Engineer: The target is a DUF4920 domain-containing protein from Bacteroidota.

Target sequence: MAAEGDSTHFGALINDEGAVSTDEFLAMMEGKDSLEIKLAAVATEVCQKKGCWMKVETAEGETMRIRFKDYGFFVPKDLAGKEVVFSGKAYKETVSVEDLKHYAEDGGESEEEIAAITEPETSITFMADGVLIR

Starting minibinder: SKEFFRRHFPLMLEVGERIFDEEIEKGPVLDNSFWARVFSRMIAELKRQGVEIKQYQMDMFFDIMSDELDKVAERWKARQ

Predicted complex (target, then binder):
Amino acid sequence: MAAEGDSTHFGALINDEGAVSTDEFLAMMEGKDSLEIKLAAVATEVCQKKGCWMKVETAEGETMRIRFKDYGFFVPKDLAGKEVVFSGKAYKETVSVEDLKHYAEDGGESEEEIAAITEPETSITFMADGVLIR
Amino acid sequence: SKEFFRRHFPLMLEVGERIFDEEIEKGPVLDNSFWARVFSRMIAELKRQGVEIKQYQMDMFFDIMSDELDKVAERWKARQ
């Protein structure tokens, strides 16, 4: 149901004009540390407590965590499988083995899964100013 | 990381309850906007008091404090 304005817009008011695909986004991120952009993607996960973060698919089997500026807005918990449009800033960062293990521990992964983390990862994080549900 | 939350839980709860009470006074609608205001203020106030929630801790923070502040909200509802 796309007719309810406040139920489809969260944070800064944005529309879907000019949103790029995840393929275009990944190409634009090559050679950059950060990028301000509007992106359309399919949400794969949402925080089930208060909707305080989400993940979107960026490539087959790959996701990007979307956080919300200043945590000043949350999203509905039923977004998994839906297309979202969001605008903000993407950054590349290298996450240390120590931090990766902390993420895994906080996420409830097993001791075996945590022990398997031996290499740092470079990943993209996105800070969204606003989210539109399509 | 669990020791961090154990150490700071009393302050987190005190700050959370106080901010919940302040926000509910402004309007008793417990929607996403209400909770975002509560949590954003909690994070800022904890940082001001020297307790910074790092990005890798944020999911556990939201998980723990959502459960605790839901209890606060239920007590408030029961008194209405």

Analyst: All structures and binding effects here come from prediction, not laboratory measurement.

Engineer: Is A36->Y predicted to make this a better binder?

Analyst: No, a far worse one. A36, in the binder's second helix, nestles against target G72, F73 and F74. With tyrosine there is no reliable bound arrangement, probably because the ring needs more room than alanine's methyl.

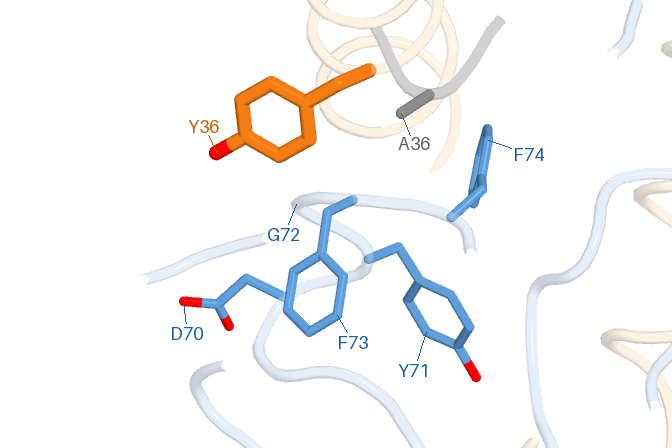
A36->Y beside target Y71 to F74, with the old side chain gray, the new one orange and target residues blue. In every panel, a dashed line is a polar contact in that particular model; only those that persist from model to model count as bonds in the text.

Engineer: Give a predicted verdict on I43->R, M60->Q and D70->G together: tighter, looser or the same?

Analyst: Much looser. Binder I43 lies against target Y71, M60 meets target D106, and binder D70 forms a salt bridge with target K50. The mutant has no dependable placement. Losing a hydrophobic contact or a charge pair could hurt, as could glycine in a helix, but their effects can't be separated.

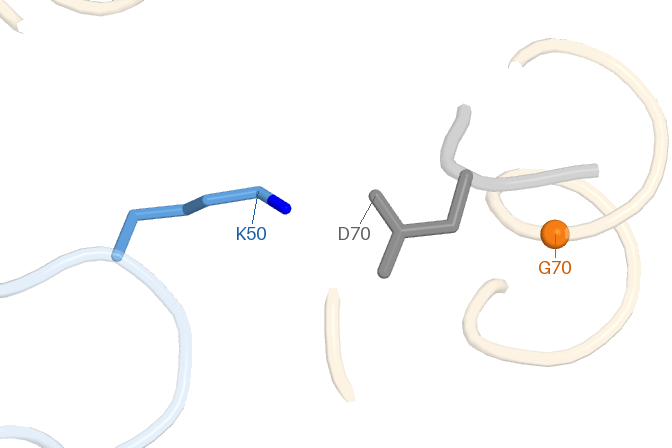
D70->G near target K50, overlaid on the earlier design's pose.

Engineer: After Q55->F, does predicted binding go down?

Analyst: No, it stays about level. Q55, in the binder's third helix, hydrogen-bonds to target R67 and Y71. Phenylalanine has a backbone bond to R67 and trades the Y71 bond for contact with target E93 and V95, apparently an even exchange. The starting design remains the current lead.

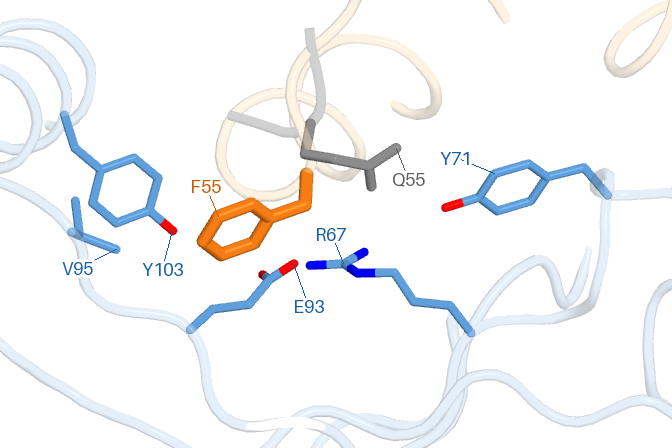
Q55->F among target R67, Y71, E93 and V95.

Engineer: Would N32->R be a predicted gain or loss?

Analyst: A gain. N32, in the binder's second helix, only grazes target F74, V75 and P76. Arginine lies firmly along them, so its longer side chain plausibly covers this hydrophobic loop better. Binder S40 also gains a hydrogen bond to the backbone of target D70, while binder Y56 loses touch with target H102. This mutant becomes the current lead.

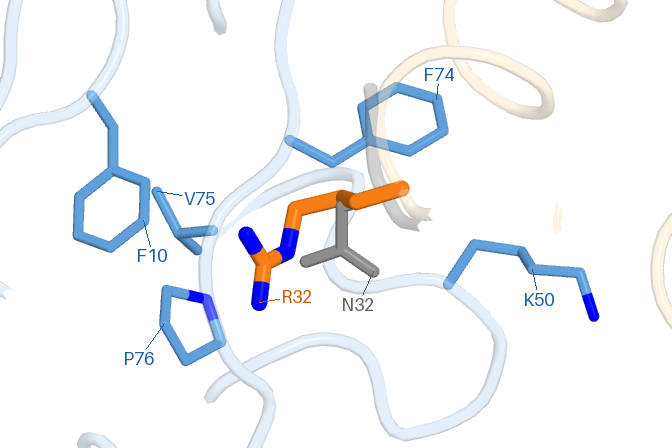
N32->R beside target F74, V75 and P76.

Engineer: Does A36->F improve the current lead in the predictions?

Analyst: No, it makes it far worse. Alanine's fit against target F73 and F74 gives way to an uncertain placement. Phenylalanine lacks tyrosine's hydroxyl, so bulk looks like their shared problem.

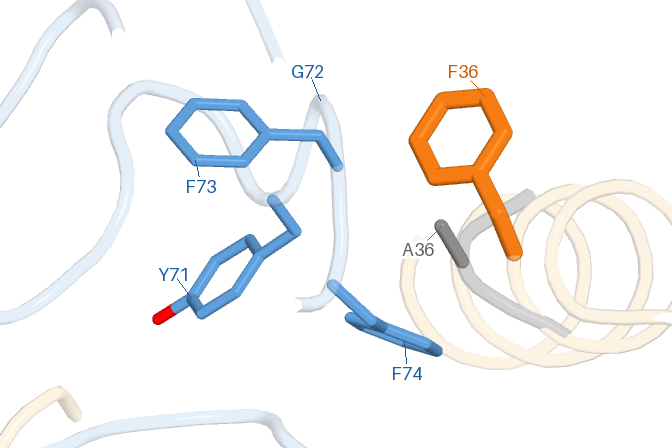
A36->F beside target Y71 to F74.

Engineer: With S1->H, R32->L and A36->W, is modelled binding tighter, looser or unchanged?

Analyst: Much looser. Binder S1 only brushes target Y103 and D106, while R32 and A36 cover the target loop from F73 to P76. No convincing complex emerges. Tryptophan fits the suspected crowding at 36, though this mutant can't isolate it.

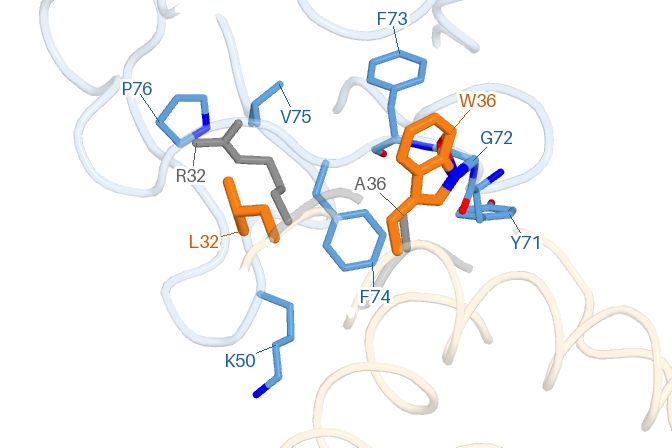
A36->W and R32->L along target Y71 to P76.

Engineer: Does expected binding fall after F62->R?

Analyst: Yes, sharply. F62, in the binder's third helix, rests against target C52 and Y71. With arginine, the binder's position becomes uncertain. The likely cost is replacing an aromatic ring with a charge in a hydrophobic patch.

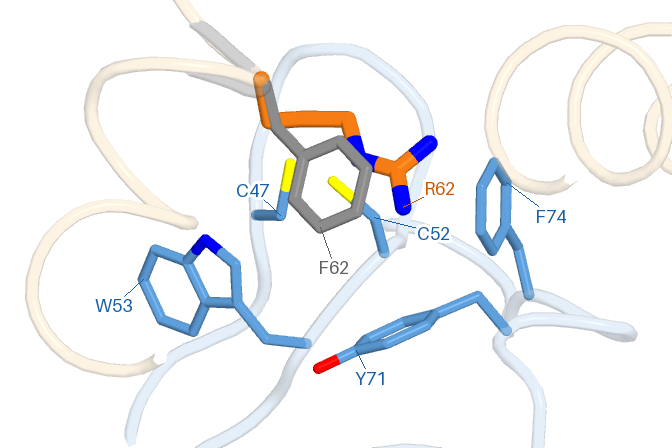
F62->R near target C52, Y71 and F74, overlaid on the earlier design's pose.

Engineer: Would D59->L, F62->W and D70->A together be a computed gain or loss?

Analyst: A large loss. Binder D59 forms salt bridges with target R65 and R67, and binder D70 with target K50. The mutant removes both acids, enlarges the ring facing target C52 and Y71, and has no trustworthy docking. Any of these changes might be responsible.

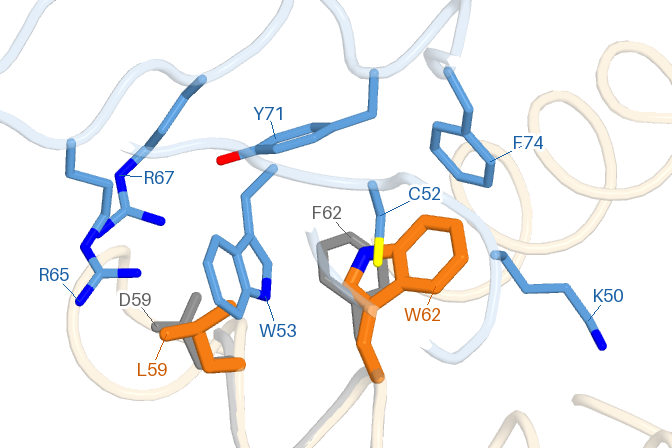
D59->L and F62->W near target C52, R65, R67 and Y71, overlaid on the earlier design's pose.

Engineer: Does K54->R make a better binder, as modelled?

Analyst: No, it's about the same. Neither side chain holds a lasting target contact from this binder loop, and the positive charge is preserved. The current lead keeps lysine.

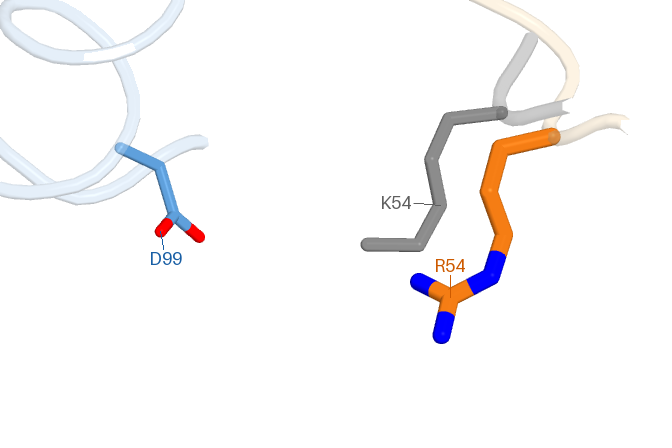
K54->R with target D99.

Engineer: What's the predicted verdict on A36->I: tighter, looser or the same?

Analyst: Much looser. Where alanine sits against target F73 and F74, isoleucine yields no reliable fit. Even a branched side chain without a ring seems too large.

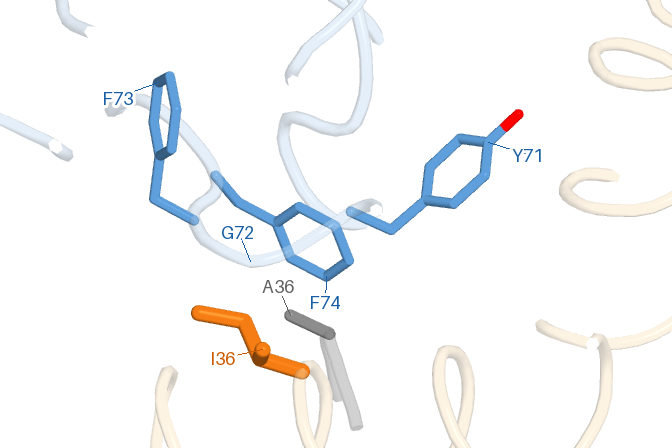
A36->I beside target Y71 to F74.

Engineer: After A36->L, is binding predicted to drop?

Analyst: Yes, steeply. Alanine's contacts with target F73 and F74 again give way to an unsettled complex. Leucine branches farther from the backbone than isoleucine, which suggests that moving the branch doesn't relieve the crowding.

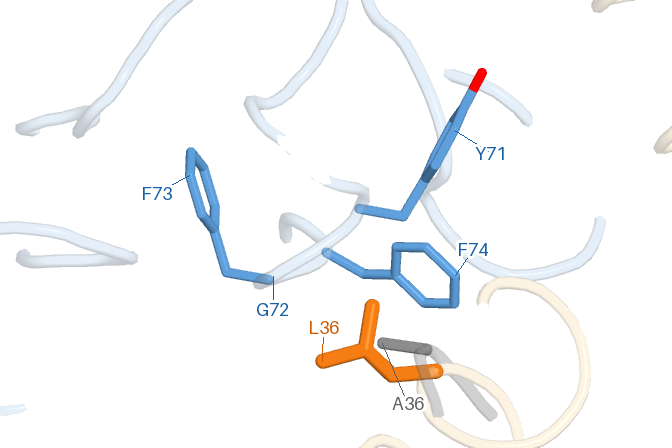
A36->L beside target Y71 to F74.

Engineer: Is M60->L an expected gain or loss?

Analyst: A gain. In the current lead, M60 in the binder's third helix has no persistent target contact, and leucine makes none either, so contacts don't explain this. Leucine is less flexible and might steady the helix, but that is conjecture. This mutant becomes the current lead.

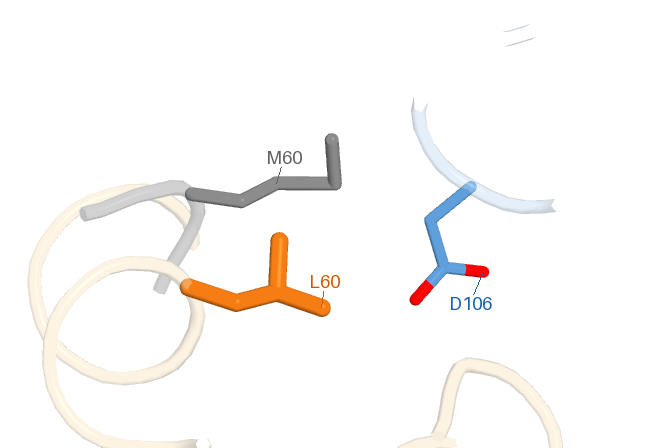
M60->L with target D106.

Engineer: Does Q57->E give a better predicted binder?

Analyst: No, it's much the same. At this position in the binder's third helix, neither residue engages the target consistently, so the added charge appears to find no partner. The current lead stands.

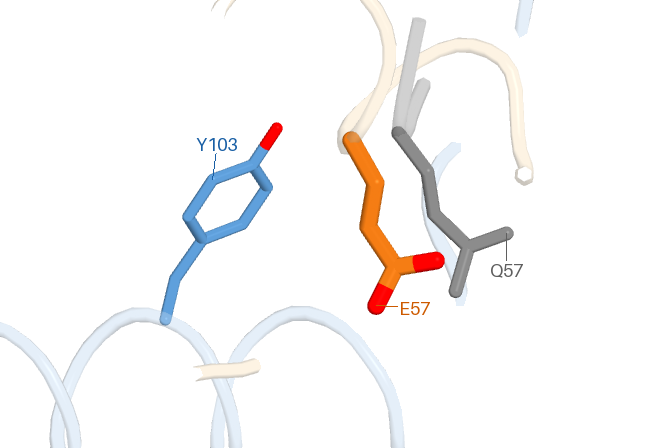
Q57->E with target Y103.

Engineer: For D67->Y, is computed binding tighter, looser or unchanged?

Analyst: Looser. D67, in the binder's third helix, forms a salt bridge with target K49, whereas tyrosine finds no stable contact. Binder Y56 picks up a hydrogen bond and packing with target H102, but these apparently don't repay the lost charge pair.

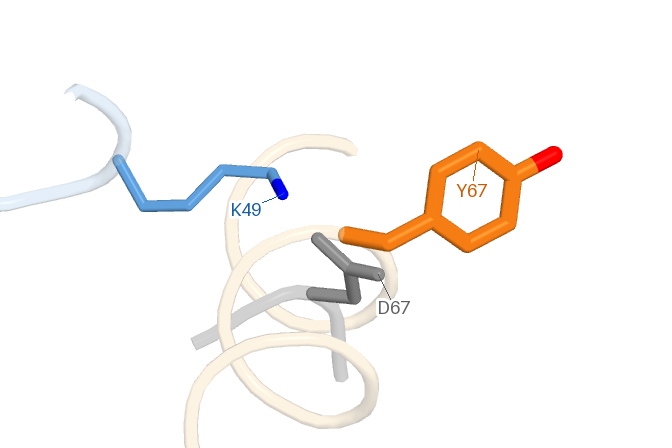
D67->Y near target K49.

Engineer: After S1->T, A36->L and Q55->G, does modelled binding go down?

Analyst: Yes, a long way. Binder S1 skims target H102 and D106, A36 meets target F73 and F74, and Q55 bonds to target R67 and Y71. The mutant can't be placed with confidence. A36->L does comparable damage alone, so we learn little about the other two.

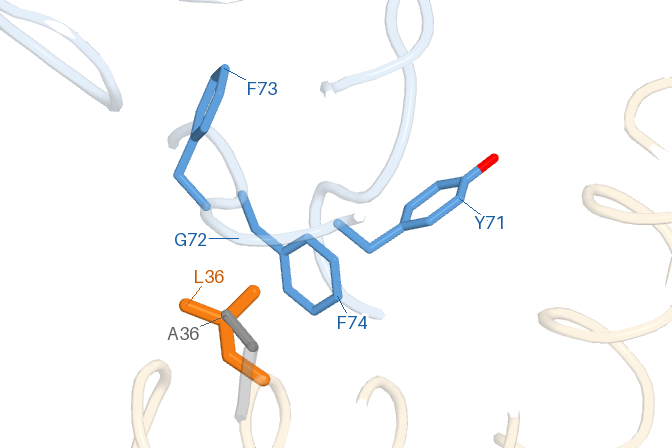
A36->L, from the combined mutant, beside target Y71 to F74.

Engineer: Would E25->R be a gain or a loss in the predictions?

Analyst: Neither. This position in the binder's first helix makes no regular target contact with either charge. Binder L60 now meets target D106, without a clear benefit, and the current lead stays.

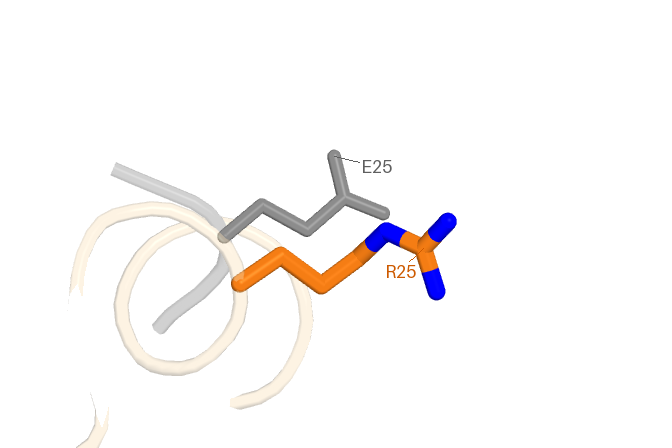
E25->R, with no target residue close enough to draw.

Engineer: Is A36->E expected to make a better binder?

Analyst: No, a far worse one. Glutamate does keep alanine's contacts with target F73 and F74, and adds a hydrogen bond to the F74 backbone. But the interface shifts: binder R32 trades target P76 for F10, and binder S40 loses its bond to target D70. Extra bulk again seems costly, perhaps compounded by a charge beside aromatic rings.

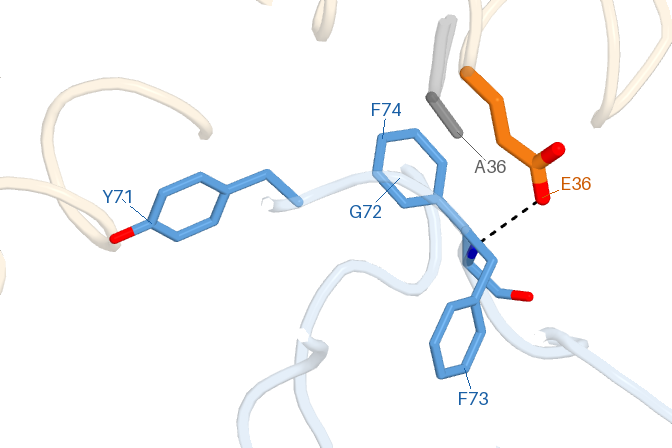
A36->E beside target Y71 to F74.

Engineer: Give a predicted verdict on E3->G, Q57->E and D63->S: tighter, looser or the same?

Analyst: Tighter, and this becomes the current lead. Binder positions 3 and 57 previously had no lasting contacts; now G3 grazes target D106 and E57 leans on target Y103. Binder S63 gives up aspartate's salt bridge and only brushes target K49. Meanwhile, binder F4 gains a backbone hydrogen bond to target D106, F5 settles against that same residue, and Y56 reaches target V95.

Glycine may let the binder's N-terminus fit more closely, and removing E3 might ease repulsion from target D106. Q57->E alone changes little, so the other mutations probably matter, but neither is isolated.

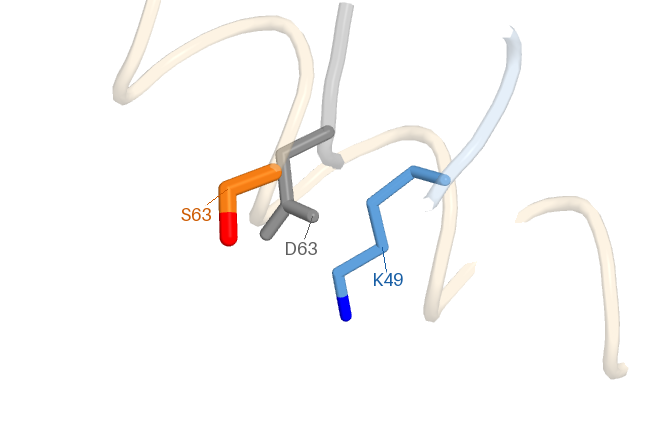
D63->S near target K49.

Engineer: Which design is best overall?

Analyst: That last mutant, predicted to bind far better than the start, with a confidently modelled interface. It carries E3->G, N32->R, Q57->E, M60->L and D63->S.

Final sequence: SKGFFRRHFPLMLEVGERIFDEEIEKGPVLDRSFWARVFSRMIAELKRQGVEIKQYEMDLFFSIMSDELDKVAERWKARQ

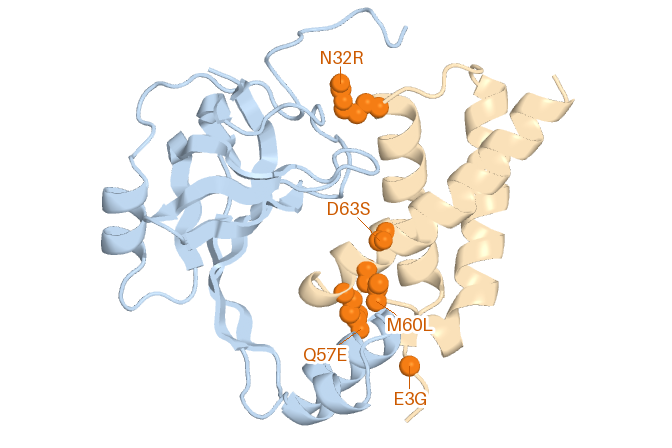
The final complex, with the target pale blue, the binder pale orange and side chains that differ from the start as orange spheres.

Engineer: What does this target want from a binder?

Analyst: The predictions favor close hydrophobic coverage of the target loop from Y71 to P76. Binder W35 and F39 meet target F74, I43 and M58 meet target Y71, and the aromatic F62 touches both. Position 32 benefits from arginine's reach, while 36 favors staying as small as alanine.

Around that patch, the favored design offers acids to the target's basic residues: binder D59 to R65 and R67, D67 to K49, and D70 to K50. Of these, only D67 is tested alone, and the acid at 63 appears dispensable in the final combination. Binder F4, F5, Y56, E57 and L60 extend the interface over the target's helical stretch from D99 to G107, with leucine preferred to methionine at 60.

Binder positions 25, 54, 55 and 57 tolerate the single swaps tried. The predictions argue against enlarging A36, putting arginine at 62, or trading the D67 salt bridge for an aromatic ring.